Researcher: The target is a GntR C-terminal domain-containing protein from Pseudomonadota.

Target sequence: MELTKRFSDRELEQIVEEATIYMCACPGQVAAQLRSLRELFRYQLQCEVEPGNDLAVHRAIADATARAHVVMEACMEEVLAIEGWDRKTLQMPEGLRRKRSDLLAAED

Starting minibinder: SKLERRKRLAEVQRELYHTLDRLTRAAEAKTGRAWYYSLDVHFDANGDLAAIIVVVERHKGPTYVINESDADEALRRVEELAREILSQ

Predicted structure:
Amino acid sequence: MELTKRFSDRELEQIVEEATIYMCACPGQVAAQLRSLRELFRYQLQCEVEPGNDLAVHRAIADATARAHVVMEACMEEVLAIEGWDRKTLQMPEGLRRKRSDLLAAED
Amino acid sequence: SKLERRKRLAEVQRELYHTLDRLTRAAEAKTGRAWYYSLDVHFDANGDLAAIIVVVERHKGPTYVINESDADEALRRVEELAREILSQ
């Protein structure tokens, strides 16, 4: 069983990197939550394959996590679109990027 | 500059993810157990780094926690932890 990924782990990494450099918290927060959901899903799948574990509980959590992951990936697409990020480069709009870069470069 | 500090932090963040991904995959291959990690970065009110918190965990086993306020030290400690775990 695998999660469907609309954003690769590398794409999430790029989003977090851009958000960290230019102080754009919201897309970075969604990307971080997507990574957390992926870890939770992997944990629950590991529990399912181990002898003696409560299969029903782990299946319920894994299933819910997969559904939440679909919702949050859709949220990521929408947030990037609303804020004008380029879906291909995963960079914020050039004008905003330059403005923030200039402001941050002027700070000590 | 603050931009330079933010760019350095982003570089460390990328290296931490890559190191932790490699660590958990290699540790799983060696121990036969799944390994997990989390990486959380916190900022103060001025937008400066307040904490990097790394958790590494073996499935139903020990948990290792690194909490640093300096990005380079966090990376050094994670690299040291990786060597320790993989030498077991």
């Amino acid at each position: 069983m695998e999660l469907t990924k609309r954003f690769s782990d590398r794409e999430l990494e790029q989003i977090v990197e851009e958000a960290t450099i230019y102080m754009c918290a919201c897309p970075g927060q969604v990307a971080a939550q997507l990574r957390s959901l992926r870890e939770l899903f992997r944990y629950q799948l590991q529990c399912e394959v181990e002898p003696g574990n409560d299969l029903a509980v782990h299946r319920a959590i894994a299933d819910a996590t997969a559904r939440a992951h679909v919702v949050m990936e859709a949220c990521m697409e929408e947030v990037l679109a609303i804020e004008g990020w380029d879906r291909k480069t995963l960079q914020m709009p050039e004008g905003l990027r330059r403005k923030r870069s200039d402001l941050l470069a002027a700070e000590d | 500059s603050k931009l330079e500090r933010r760019k350095r932090l982003a570089e460390v963040q990328r290296e931490l993810y890559h190191t932790l991904d490699r660590l958990t995959r290699a540790a799983e291959a060696k121990t036969g157990r799944a390994w997990y990690y989390s990486l959380d970065v916190h900022f103060d009110a001025n937008g400066d780094l307040a904490a990097i918190i790394v958790v590494v965990e073996r499935h139903k086993g020990p948990t290792y926690v690194i909490n640093e306020s300096d990005a380079d030290e966090a990376l050094r400690r994670v690299e040291e932890l990786a060597r320790e775990i993989l030498s077991q």

Modeller: Every structure and outcome here is a prediction drawn from a modelled interface, not a measurement.

Researcher: How does the binder fare with Leu3→Ser + Leu9→Arg + Arg33→Val?

Modeller: It scores far below the parent sequence, here the starting design. In the binder's first helix, Leu3 lay against target Ser101, Leu104 and Ala105, and Leu9 against target Thr20, while loop residue Arg33 paired with target Glu50. Losing nonpolar contacts and a salt bridge could both hurt, but no reliable complex emerges to confirm it.

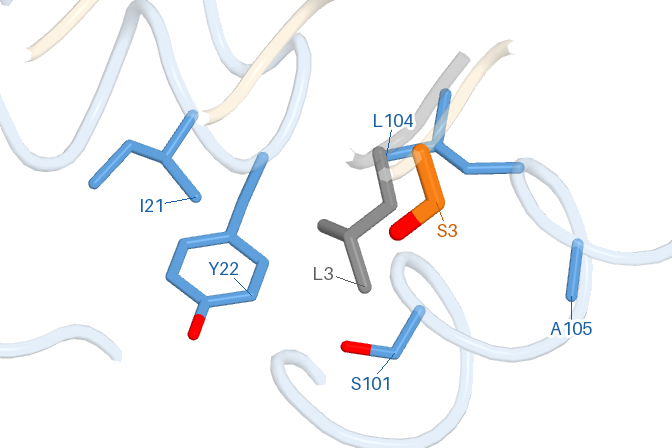
Leu3→Ser, with the old side chain gray, the new one orange, and target residues including Ser101, Leu104 and Ala105 blue. Here and below, any dashes link polar atoms that lie close in one sampled model; some don't hold up in repeat predictions, and the text doesn't count them.

Researcher: What about Arg6→Glu + Leu9→Val?

Modeller: This also scores far below, and its placement is uncertain. Binder Arg6, in the first helix, hydrogen-bonded to the target's Thr20 backbone and rested on Ile21 and Met23. Glutamate cannot donate that bond, though shortening Leu9 may matter too.

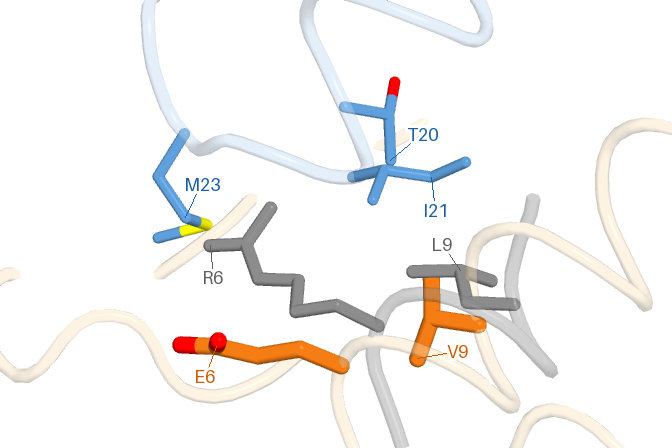
Arg6→Glu + Leu9→Val beside target Thr20, Ile21 and Met23.

Researcher: And Arg6→Trp + Gln13→Tyr?

Modeller: Far below the parent sequence. Both original side chains hydrogen-bonded to target Thr20. Two large rings may crowd that spot, but the new contacts cannot be established.

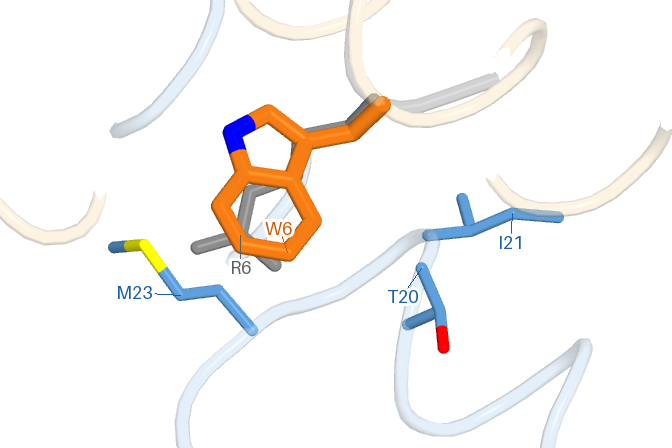
Arg6→Trp with target Thr20, Ile21 and Met23.

Researcher: What does Arg6→Val + Asp21→Arg do?

Modeller: The candidate scores far below. Valine still touches target Ile21 and Met23 but loses the Thr20 bond. Further along the helix, binder Arg21 pairs with target Glu13 while approaching target Arg10, a possible repulsion. The binder's N-terminal contacts also thin out.

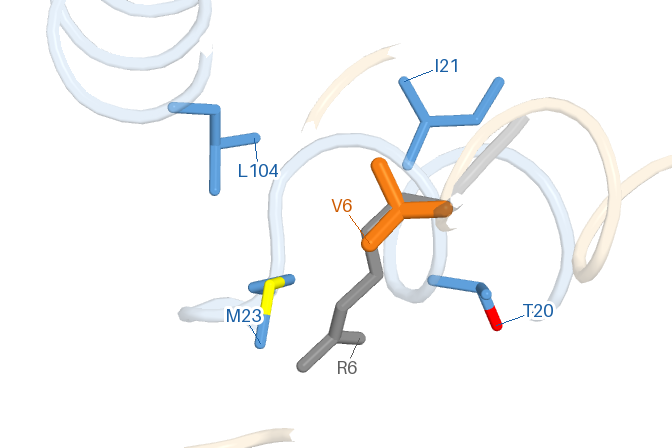
Arg6→Val near target Thr20, Ile21, Met23 and Leu104.

Researcher: How about Lys2→Arg + Ala10→Val + His18→Arg, all in the first helix?

Modeller: That scores below the parent sequence. Arg2 keeps the salt bridge to target Glu107, and Val10 keeps alanine's target neighbours, Glu17, Thr20 and Ile21. Arg18, however, loses histidine's hydrogen bond to target Glu13. Bonds to target Thr20, Arg35 and Asp108 also vanish, which may contribute.

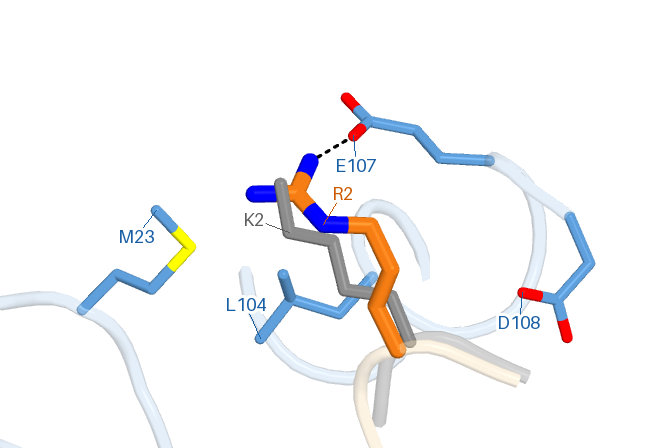
Lys2→Arg with target Met23, Leu104, Glu107 and Asp108.

Researcher: And Leu3→Glu + Ala10→Glu?

Modeller: It falls far below, with no dependable arrangement on the target. In the old geometry, one new carboxylate would face the target's nonpolar Leu104 and the other its acidic Glu17, both plausibly poor matches.

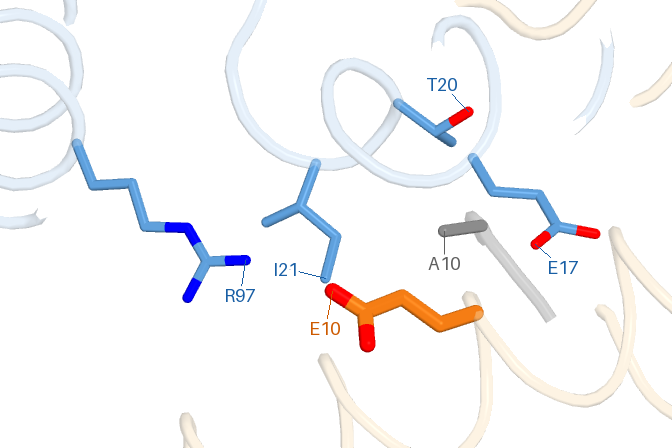
Ala10→Glu near target Glu17, Thr20, Ile21 and Arg97.

Researcher: What happens with Lys7→Leu + Ala10→Ile?

Modeller: The pair scores far below. Both original helix residues touched target Ile21, which might seem to invite hydrophobic replacements. Isoleucine may be too bulky for alanine's space, although the complex is too uncertain to tell.

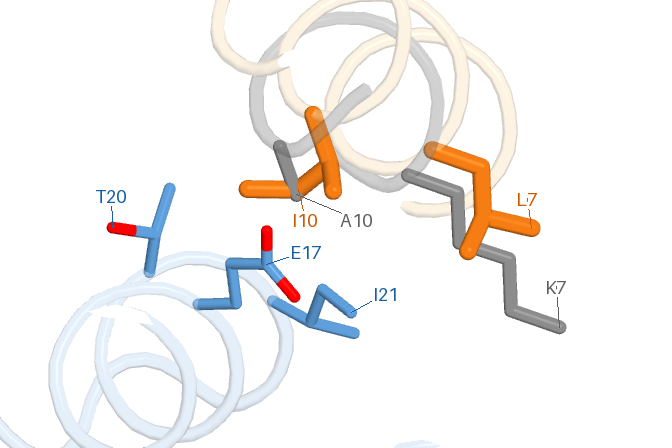
Lys7→Leu + Ala10→Ile beside target Glu17, Thr20 and Ile21.

Researcher: Where does Lys2→Arg + Leu3→Ile + His18→Arg land?

Modeller: Below the parent sequence. Arg2 still pairs with target Glu107, but Ile3 meets target Tyr22 in place of leucine's patch around Leu104, so shape may matter as well as hydrophobicity. Arg18 gives up the bond to target Glu13 and sits near the target's similarly charged Arg10.

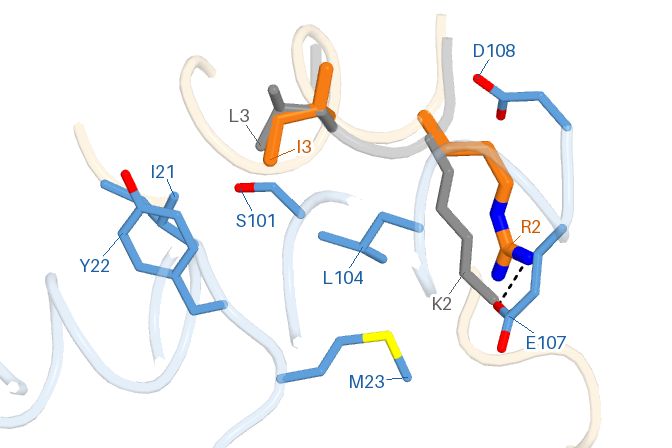
Lys2→Arg + Leu3→Ile amid target residues including Tyr22, Leu104 and Glu107.

Researcher: And Ala10→Leu + Arg14→Lys + Phe43→Leu?

Modeller: Far below, leaving no trustworthy contacts to read. Binder Arg14 formed a salt bridge with target Glu17, and Phe43, on the first strand, only grazed target Thr20. Enlarging Ala10 is again a suspect, but its effect is not isolated.

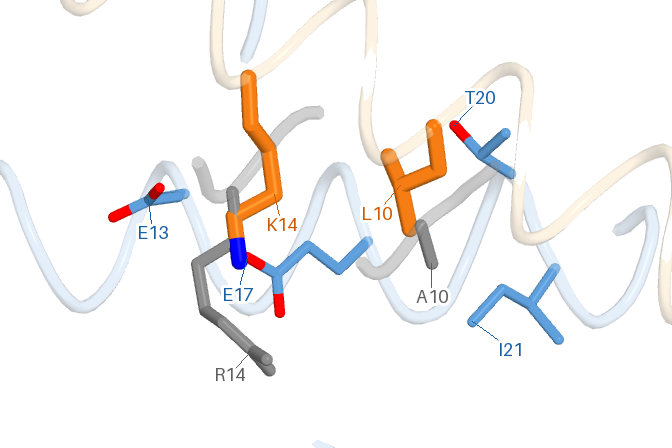
Ala10→Leu + Arg14→Lys with target Glu13, Glu17, Thr20 and Ile21.

Researcher: What about Ser1→Met + Ala10→Tyr?

Modeller: This scores below the parent sequence. Tyr10 touches target Glu17 and Thr20 but loses Ile21. Met1 lacks serine's contact with target Ala105, and binder Lys2 loses its backbone bonds to target Leu104 and Glu107. Since the drop is smaller than in the Leu10 candidate, size at position 10 cannot explain everything.

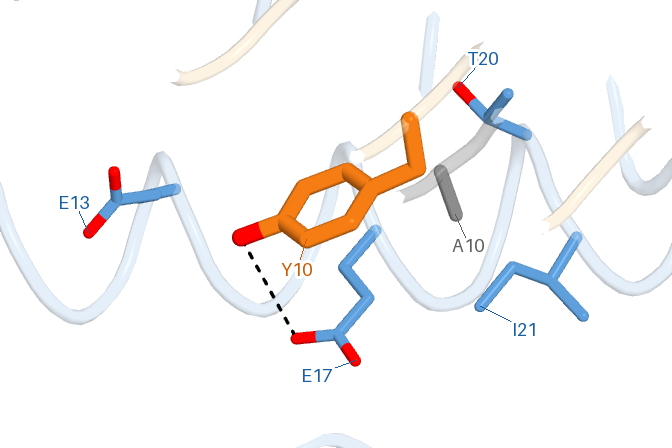
Ala10→Tyr near target Glu13, Glu17, Thr20 and Ile21.

Researcher: How does Ala71→Pro + Glu79→Leu compare?

Modeller: It scores about level, and the parent sequence stays. Both positions lie in the binder's second helix, without lasting target contact before or after.

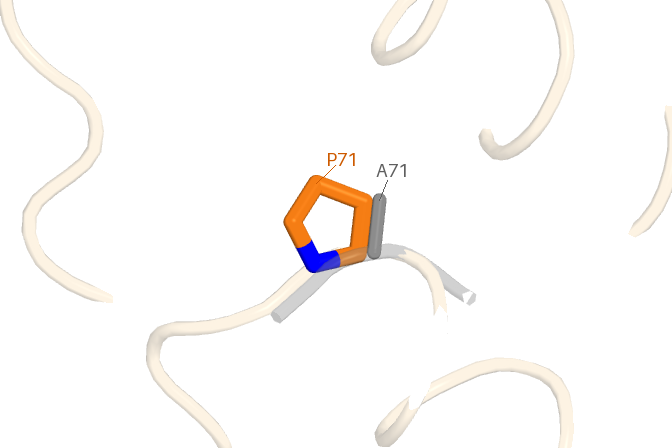
Ala71→Pro, with no target residue near enough to draw.

Researcher: And Ser1→Gly + Lys60→Gly + Pro62→Asp?

Modeller: The result is below the parent sequence. Removing the binder's Lys60 side chain costs its loop a salt bridge to target Glu50 and a hydrogen bond to Asn53. Gly1 gains a backbone bond to target Asp108, but nearby bonds to Leu104 and Glu107 disappear. Binder position 62 stays off the interface.

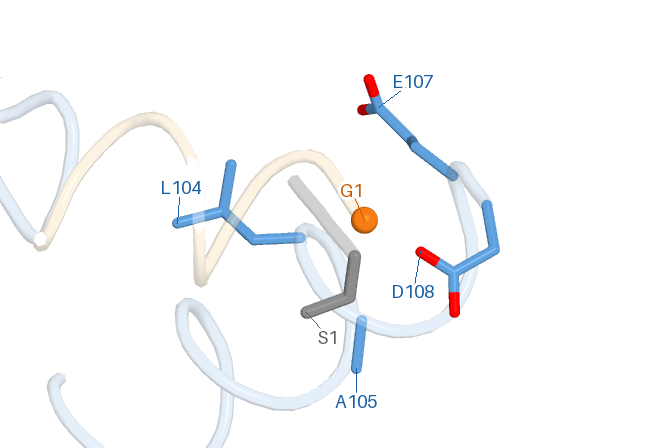
Ser1→Gly beside target Leu104, Ala105, Glu107 and Asp108.

Researcher: What comes of Gln13→Leu + His18→Tyr?

Modeller: It scores above and becomes the parent sequence. Leu13 replaces a hydrogen bond to target Thr20 with nonpolar contact. Tyr18 loses the bond to target Glu13, and binder Arg14 loses its bridge to target Glu17. These contacts do not explain the gain.

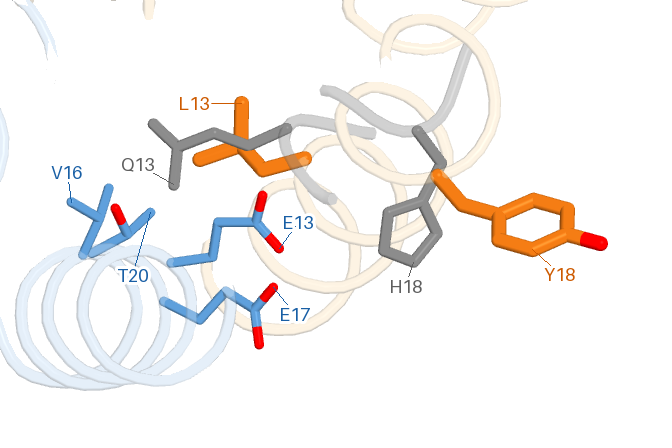
Gln13→Leu + His18→Tyr with target Glu13, Val16, Glu17 and Thr20.

Researcher: From there, what about Arg6→Gln + Ala10→Gly + Tyr37→Glu?

Modeller: Roughly level, so the edits are dropped. Gln6 preserves arginine's contacts with target Thr20, Ile21 and Met23, suggesting the charge is dispensable. Gly10 makes only faint contact. On the first strand, Glu37 trades tyrosine's bond to target Arg35 for a backbone bond to target Glu39, bringing like charges together.

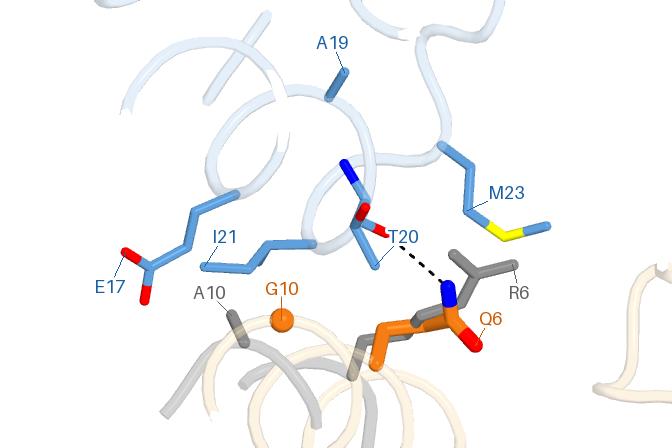
Arg6→Gln + Ala10→Gly near target Glu17, Thr20, Ile21 and Met23.

Researcher: And Arg6→Asp + Tyr17→Glu + Tyr36→Phe?

Modeller: That scores far below the parent sequence. Binder Glu17 gains a salt bridge to target Arg35, and Phe36 exchanges target Arg42 for Glu39 and Leu40 while keeping Tyr43. Asp6 retains target Ile21 but loses Thr20 and Met23. A short acid probably suits this nonpolar patch poorly, consistent with the Glu6 candidate.

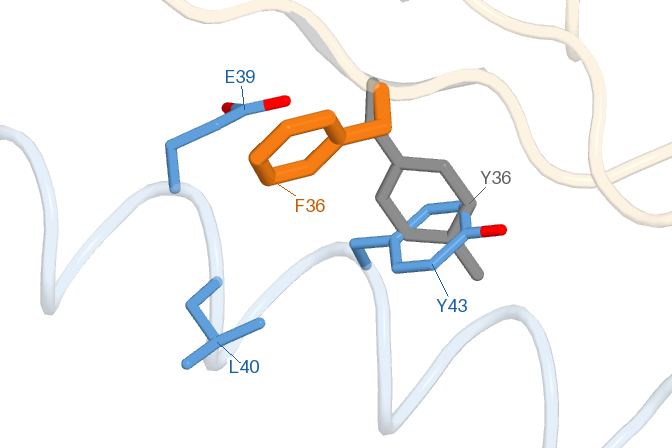
Tyr36→Phe beside target Glu39, Leu40 and Tyr43, with the old binder overlaid on the new pose.

Researcher: How does Ala34→Arg + Glu57→Lys do?

Modeller: It scores about even and is not kept. Where alanine touched target Gln46, the loop's Arg34 also reaches Tyr43, Cys47 and His58. Lys57 loses a marginal contact with target Tyr43. Binder Arg33 and Lys60 lose bonds to target Glu50 and Asn53 respectively, perhaps cancelling the gains.

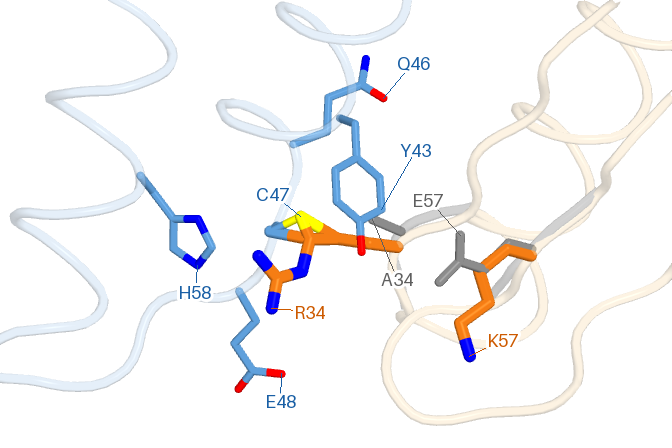
Ala34→Arg + Glu57→Lys near target Tyr43, Gln46, Cys47 and His58, with the old binder overlaid on the new pose.

Researcher: What about Arg6→Leu + Thr24→Val?

Modeller: This scores above the parent sequence, and both edits carry forward. Leu6 gives up the bond to target Thr20 but spans Ile21, Met23 and now Leu104, a hydrophobic cluster that the shorter valine covered only partly. Later in the helix, Val24 touches target Arg42, where threonine had no consistent contact. Either edit could be responsible.

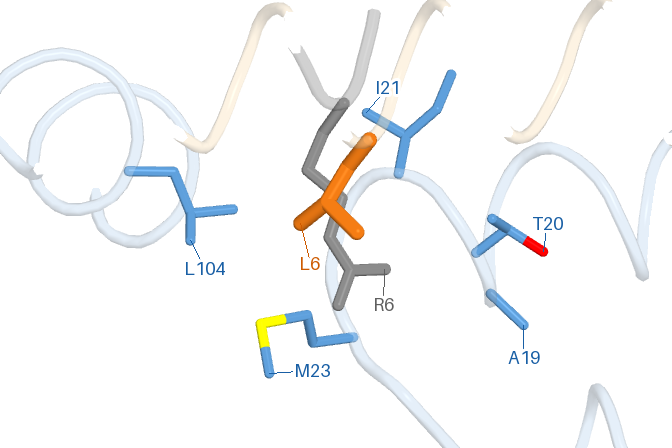
Arg6→Leu with target Thr20, Ile21, Met23 and Leu104.

Researcher: And Leu13→Gln + Tyr18→His + Tyr37→Lys?

Modeller: The candidate comes in above the parent sequence and replaces it. Gln13 and His18 return, restoring hydrogen bonds to target Thr20 and Glu13. Tyr37 had by now formed a backbone bond to target Glu39; lysine keeps it and adds a salt bridge, despite nearby target Arg42. Binder Val24 loses its Arg42 contact. The new charge pair plausibly helps, but the reversions accompany it.

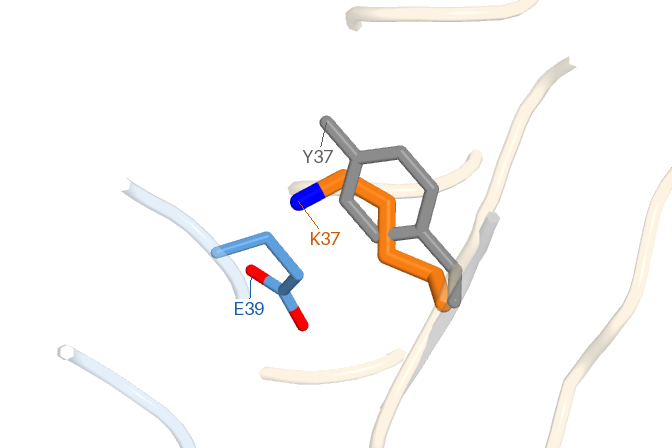
Tyr37→Lys beside target Glu39.

Researcher: Which design is best overall?

Modeller: That last candidate, which scores far above the start. Its net edits are Arg6→Leu + Thr24→Val + Tyr37→Lys, and its interface is confidently predicted.

Final sequence: SKLERLKRLAEVQRELYHTLDRLVRAAEAKTGRAWYKSLDVHFDANGDLAAIIVVVERHKGPTYVINESDADEALRRVEELAREILSQ

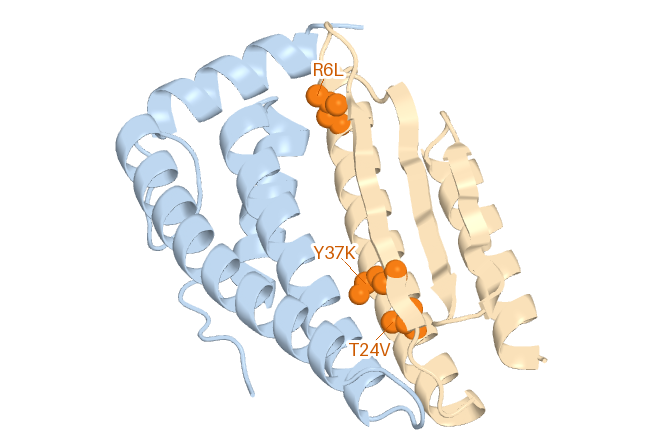
The whole final complex, with the target pale blue, the binder pale orange and side chains that differ from the start as orange spheres.

Researcher: What does this target want from a binder?

Modeller: Edits came in groups, so individual preferences are inferences. Along the binder's first helix, the predictions favor backbone bonds from Lys2 and Leu3 to target Leu104, leucine at 6 across target Ile21, Met23 and Leu104, and a small residue at 10. Gln13 and His18 supply hydrogen bonds but appear replaceable.

On the other side of the interface, they favor complementary charges: binder Glu28 with target Arg42, Arg33 with target Glu50, and Lys37 with target Glu39. The rings of binder Tyr36 and His59 lie against target Tyr43, and binder Lys60 bonds to target Asn53.

The predictions argue against acids at binder position 6, anything larger than alanine at 10, arginine at 18 or 21 near target Arg10, and replacing Leu3 or Leu9. Extra contacts at one position need not improve predicted binding when others are lost.